The target was ribose-5-phosphate isomerase A from Sphingomonadaceae.

Target sequence: MVECLHDPGTIAALKRAAADAAIARVEDGMLVGLGTGTTVSFLIAGLGRRVTAGLRIEIVATSHATVRQAAAAGLPIRPFNSLASVDLAIDGADELDVQLRAIKGHGGAMLREKIVAAAAAHMVAIIDASKEVVTLGRGVLPVETLPFAATFVAHRVEALGASVSMRMAGNVPYRTDQNNIVLDCGFGALADPEGLASALSAIPGVLGHGLFLDEIDAAFVGRRDGVAHLIRAAQGVIL

Starting nanobody (VHH), numbered sequentially rather than by an antibody scheme: EVQLVESGGGVVQPGGSLRLSCVASRISFDDYYMAWYRQTPGNQRDWLATILEDGSGLYADSVKGRFTVSRDNAKNTVYLQMNSLRPEDTALYYCRDLSDNYWGQGTLVTVSS

This is the structural model for those sequences.
């Protein structure tokens, strides 16, 4: 008989541990914004089990993929379009620094994710340790743009110092749930993320970008030695 | 207080079509996701499709391309058009307002020759 081995150091185990820590913060009566991605999939499954066991919550989804997963898990879902706020938002990130600034958008849902994060009384990131960075910009920075403006925005972003590629789904351009284009922008290490975010937002046709500089209030980080709980203080992060 | 009434089930041959209806009282579909599920005896209810607030549909892989969800807001009615039906589609079909846990009694679909 082959023994079933659980390795708590695997990336999947670290994602589950971060998600489980966030699940423990969800209380009866909350309206919870749920992000998109593989770490959020563990969160959705876990919340589904808690709702089956009697937890009373509603969720707001950040993508069609999250609606599908949450519906399959039996979670009550409200559309965001008639809401001004949520109690708690929980989402993953592609990069997170020590100041709880993040890059998001590899899943293609960054526009709705930022909207829900901004509407949340409390925004919590869930990541595994592989997403921790000293300096943002290890990977690409996604930019969501109207299709009308895609070439114009690409040239303007190149002038800011990036290599720019249009995100593809096979042989056709990738389209977000809002039917927009995503540009994957390689800036390298970001010396001034706040200045870059301002410059991106000023380009006509940019609907959103992957820099989450002020939205994240706390994070659960799945590390080999346990889950770290990082909290943004008024002037920085305190452990 | 919200009542969901499914109808349109019946017996159909393989390859056939049916259109299910779900009439809701006391809600506006503009503010809610409506969904279809199905259940066979001894199993949990399986999600099939959701109609979003903008009228677009999301589908489970098992029914994508064969089933279409739509709505008529003037009638407070959601539809499930089922084409190319197979014997494994035999089940009780339910609609649900995804914002709560209310379920109707369902409508039976039997696919057999």

All structures and outcomes here came from comparing computed models of the complex, and none was measured.

## Round 1: L98E

The first mutation put a glutamate in place of L98 in the binder's CDR3. The leucine lay against the target's A71 and I77 and shared a main-chain hydrogen bond with I77.

The L98E variant was predicted to bind the target far worse, and the starting design remained the running best. The variant could not be placed reliably on the target, so its contacts were unknown. A likely reason for the loss is that a carboxylate is costly to bury against nonpolar side chains.

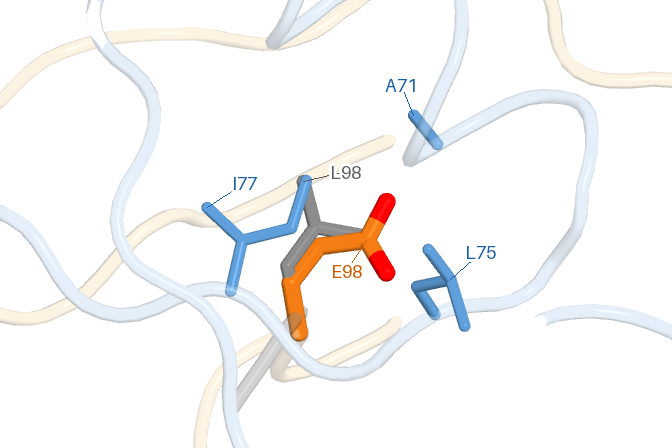
L98E laid onto the earlier design's pose, with the old side chain in gray, the new one in orange and target residues A71, L75 and I77 in blue. These views use one predicted model apiece and draw its polar contacts as dashes; the discussion ignores those that don't recur across predictions.

## Round 2: S99N

Next door in CDR3, S99 became asparagine. The serine had only grazed the target's E58, P76, I77 and R78.

The short version for S99N was much weaker predicted binding, and the mutation was dropped. Again no trustworthy binding mode emerged. Perhaps the larger amide fitted poorly where the loop ran close to the target's backbone.

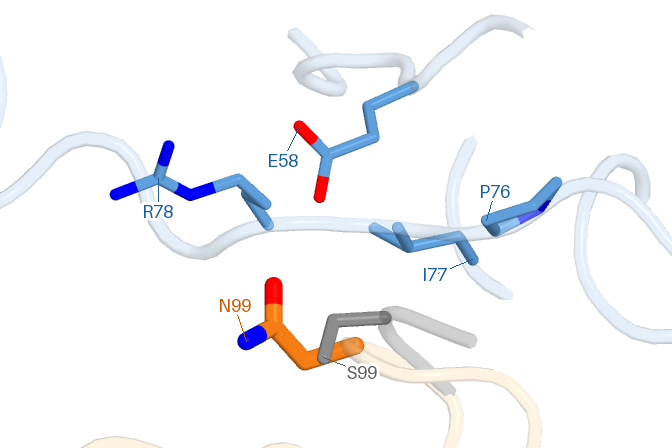
S99N with target residues E58, P76, I77 and R78.

## Round 3: R96H

The binder's R96, a CDR3 residue in light contact with the target's G74 and P76, was changed to histidine.

Taken on its own, R96H appeared to disfavor binding in the models, so the arginine stayed. The histidine made no lasting contact with the target. Elsewhere, binder S99 gained a hydrogen bond to the backbone of target I77, while binder D100 came close to the like-charged target E58. Losing the arginine's reach and positive charge may have left the loop less well matched to this surface.

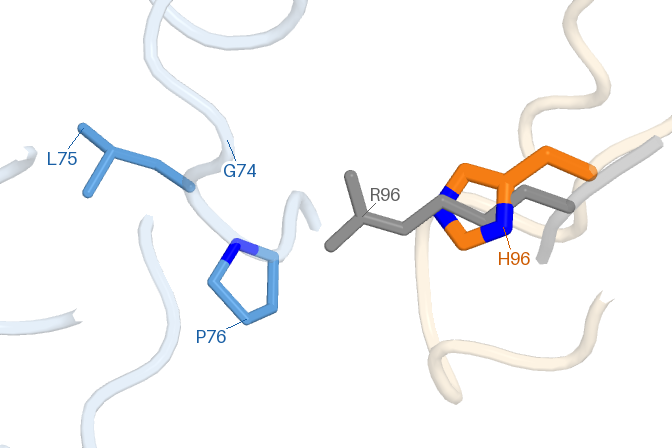
R96H with target residues G74, L75 and P76.

## Round 4: E53D

In CDR2, E53 was shortened to aspartate. The glutamate had just brushed the target's P79.

Our calculations indicated that E53D favored complex formation, and the variant became the running best. D53 formed a hydrogen bond with target N81, and binder L58 picked up packing against target R68. Since the charge was unchanged, the benefit probably came from geometry, with the shorter side chain holding its carboxylate at a better distance from the N81 amide.

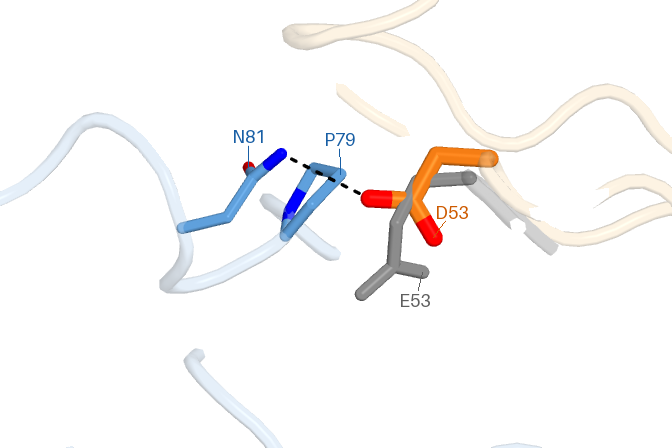
E53D with target residues P79 and N81.

## Round 5: L98M

With D53 in place, L98 in CDR3 was replaced by methionine. In this running best, the leucine packed against target I77 and made the main-chain hydrogen bond to it.

The L98M variant was predicted to bind better and was carried forward. M98 kept both interactions with I77 and also reached target A71, as leucine had in the starting design. A flexible, unbranched hydrophobic chain may span those two residues more comfortably. A preference for nonpolar packing would also account for the poor showing of glutamate here.

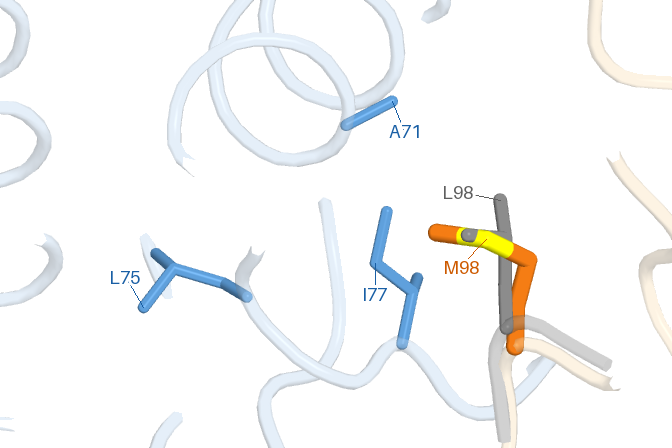
L98M with target residues A71, L75 and I77.

## Round 6: S99T

The binder's S99, by now joined to target I77 through a hydrogen bond between their backbones, became threonine.

For S99T, the prediction came down to likely better binding, and the mutation joined E53D/L98M in the running best. T99 hydrogen-bonded to the I77 backbone and nestled against target R78 and P79. Further along CDR3, D100 gained a salt bridge with target R78, and N101 settled onto target P76. Threonine keeps serine's hydroxyl and adds a methyl on the beta carbon, which plausibly supplied packing and steadied the loop in a way asparagine could not.

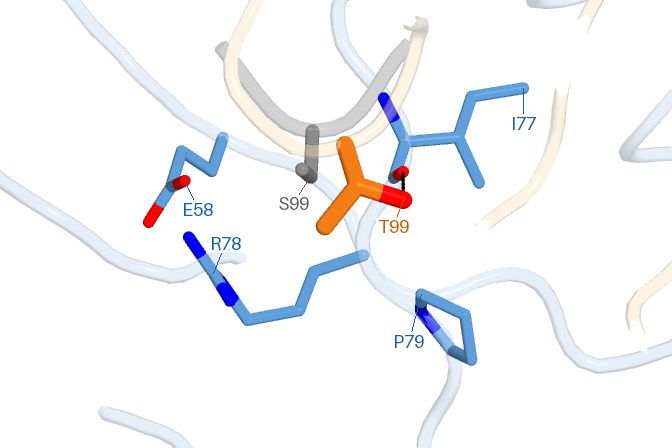
S99T with target residues E58, I77, R78 and P79.

## Round 7: F29V

F29 in CDR1, which had no persistent contact with the target, was cut down to valine.

By itself, F29V appeared to weaken the modelled binding, and it was not kept. V29 did not engage the target either, but binder W47 lost its packing on target A72. Target R68 also lost a backbone hydrogen bond from binder Y59 and a salt bridge with binder D61. A phenylalanine here commonly tucks into the nanobody's core, so shrinking it may have disturbed the binding face indirectly.

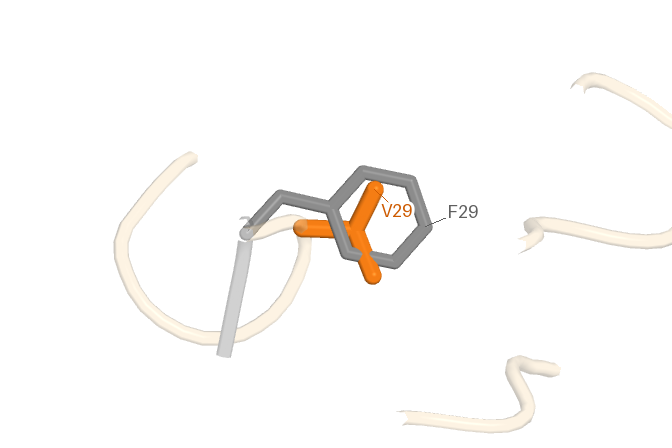
F29V, with no target residue near enough to be drawn.

## Round 8: D31T

Also in CDR1, D31 was changed to threonine. The aspartate had made glancing contact with the target's P79 and N81.

The calculations indicated that D31T was roughly neutral toward complex formation, and the running best kept D31. T31 skimmed only P79, consistent with a peripheral position. The links from binder Y59 and D61 to target R68 disappeared here too, which suggests that their loss alone did not explain the F29V result.

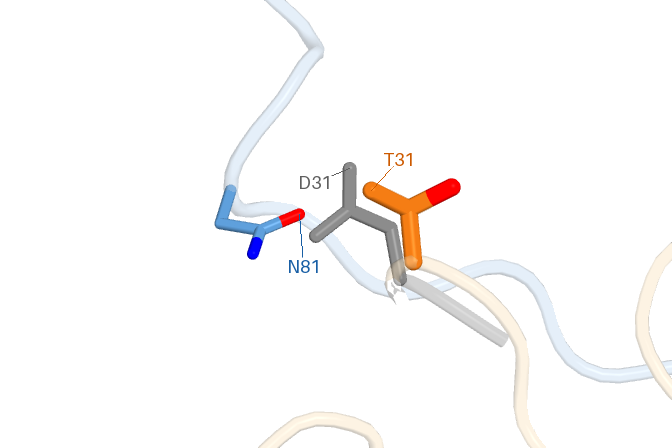
D31T with target residue N81.

## Round 9: L52E

L52 in CDR2, which rested against the target's H64, was replaced by glutamate.

The L52E variant was expected to bind far more weakly and was discarded. E52 did form a hydrogen bond with H64, in place of the leucine's packing. That bond probably could not repay the cost of stripping water from a carboxylate, and a second negative charge beside binder D53 may have added to the penalty.

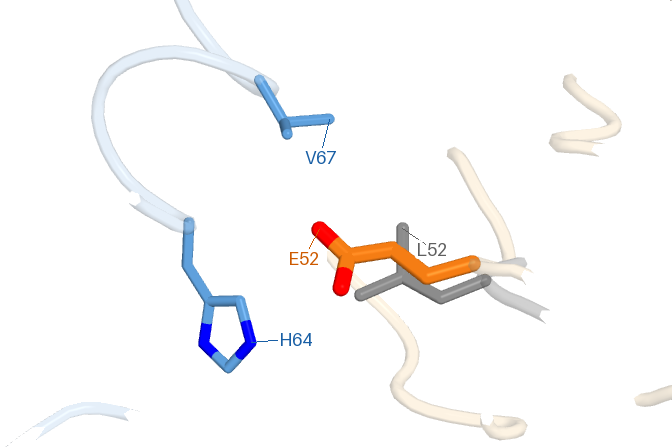
L52E with target residues H64 and V67.

## Round 10: Y33F

This mutation removed the hydroxyl from Y33, a CDR1 residue that packed against the target's I77 and P79.

In short, Y33F gave worse predicted binding, so the tyrosine was retained. F33 lay against the same two residues, and the contacts therefore did not explain the difference. The hydroxyl may have helped to orient the ring or suited a partly solvated edge.

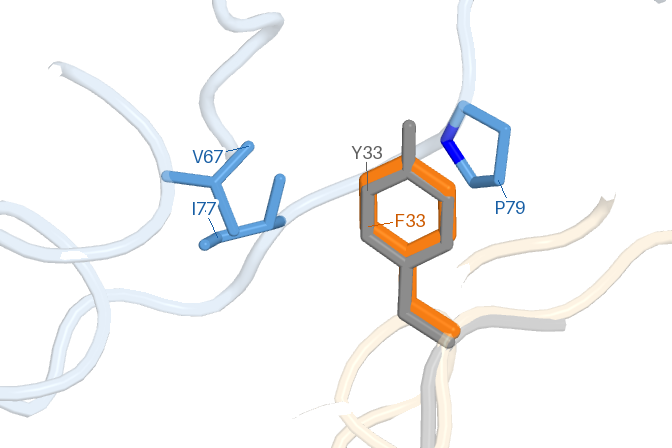
Y33F with target residues V67, I77 and P79.

## Round 11: T99N

Back in CDR3, T99 became asparagine. The threonine had been hydrogen-bonded to the backbone of target I77 and packed against target R78 and P79.

Taken alone, T99N appeared to disfavor binding in the calculations, and T99 stayed. N99 made a main-chain hydrogen bond with I77 but lacked the packing. The salt bridge from binder D100 to target R78 went as well, along with the links from binder Y59 and D61 to target R68. Asparagine had now fared worse than both serine and threonine, suggesting that the site suits a compact, hydroxyl-bearing side chain.

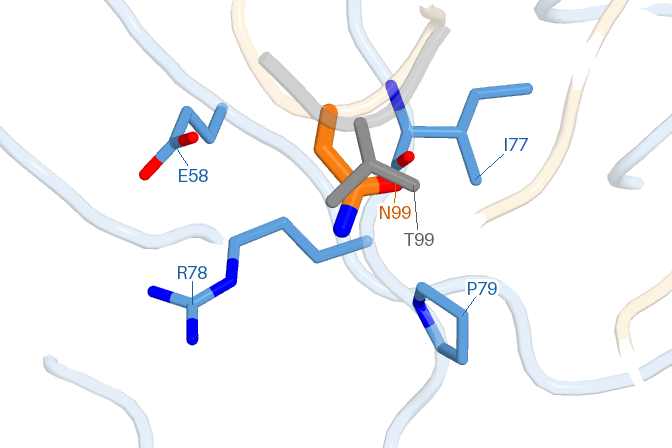
T99N with target residues E58, I77, R78 and P79.

## Round 12: S56T

S56 in CDR2, which made no consistent contact with the target, was changed to threonine.

Our calculations indicated that S56T favored the complex, and it was added to the running best. T56 touched target H64 only lightly, while binder L52 ceased to pack on that histidine, so the contacts offered no clear explanation. Beta branching may have adjusted the loop's shape. The result also hints that L52E suffered more from the added charge than from the lost packing.

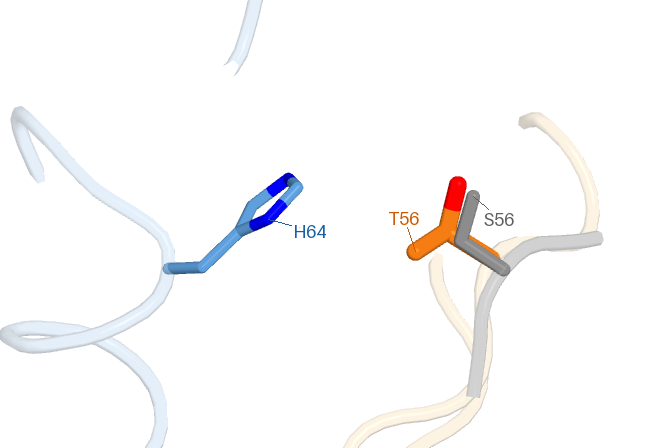
S56T with target residue H64.

## Round 13: D31Q

D31 in CDR1, still at the fringe of the target's P79 and N81, was replaced by glutamine.

The D31Q variant was predicted to bind about equally well, leaving the running best unchanged. Like threonine before it, Q31 merely grazed P79. With two different uncharged replacements tolerated, the aspartate's charge seemed to contribute little.

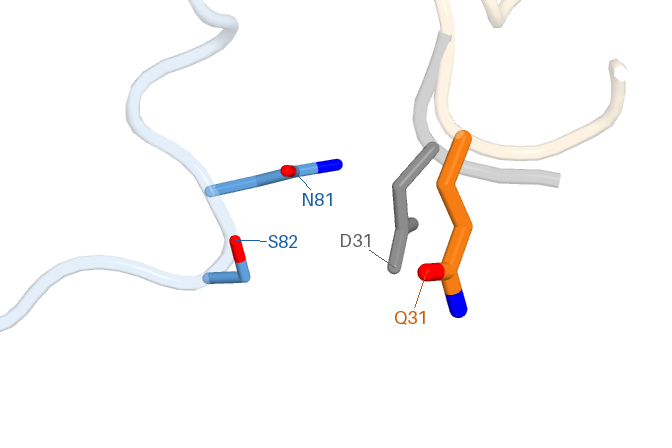
D31Q with target residues N81 and S82.

## Round 14: D30S

The neighboring CDR1 residue, D30, had no stable contact with the target and was changed to serine.

The short version for D30S was likely no change in predicted binding, and it was not adopted. S30 did not engage the target either, presumably because this position lay outside the interface.

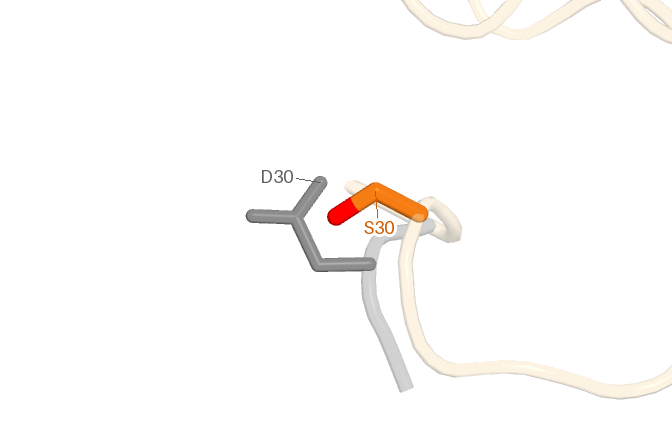
D30S, with no target residue near enough to be drawn.

## The final design

The best design overall carried E53D/S56T/L98M/S99T. It was predicted to bind far better than the starting nanobody, and its interface was modelled with confidence.

Final sequence: EVQLVESGGGVVQPGGSLRLSCVASRISFDDYYMAWYRQTPGNQRDWLATILDDGTGLYADSVKGRFTVSRDNAKNTVYLQMNSLRPEDTALYYCRDMTDNYWGQGTLVTVSS

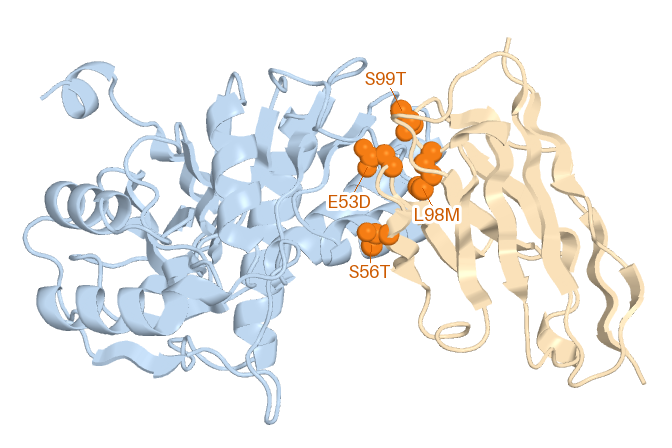
The whole final complex, with the target in pale blue, the binder in pale orange and the side chains that differ from the start as orange spheres.

## What this target wants from a binder

The predictions favored a CDR3 lying closely along the target from G74 to P79, hydrogen-bonded to the backbone of I77. Binder position 98 did best with a flexible hydrophobic side chain, methionine, covering target A71 and I77. Position 99 did best with threonine, which combined a hydrogen bond with packing on target R78 and P79. Around them, binder R96 bonded to the backbone of target G74, binder D100 paired with target R78 despite the nearby target E58, and binder N101 lay on target P76.

In the other loops, the models preferred tyrosine at 33 over target I77 and P79, a short acid at 53 facing target N81, leucine at 52 and threonine at 56. Against the target's helix, binder L58 covered H64, V67 and R68. The binder's framework contributed there too, with W47 lying on R68, A71 and A72, and Y37 bonding to the A71 backbone. L58, W47 and Y37 were never varied, so their preferences remained untested.

The predictions argued most strongly against glutamate at binder position 52 or 98, even where it offered a hydrogen bond. They also disfavored asparagine at 99, histidine at 96, phenylalanine at 33 and shrinking F29 to valine, although F29 did not itself engage the target. Positions 30 and 31 tolerated the polar replacements tried, with no predicted gain.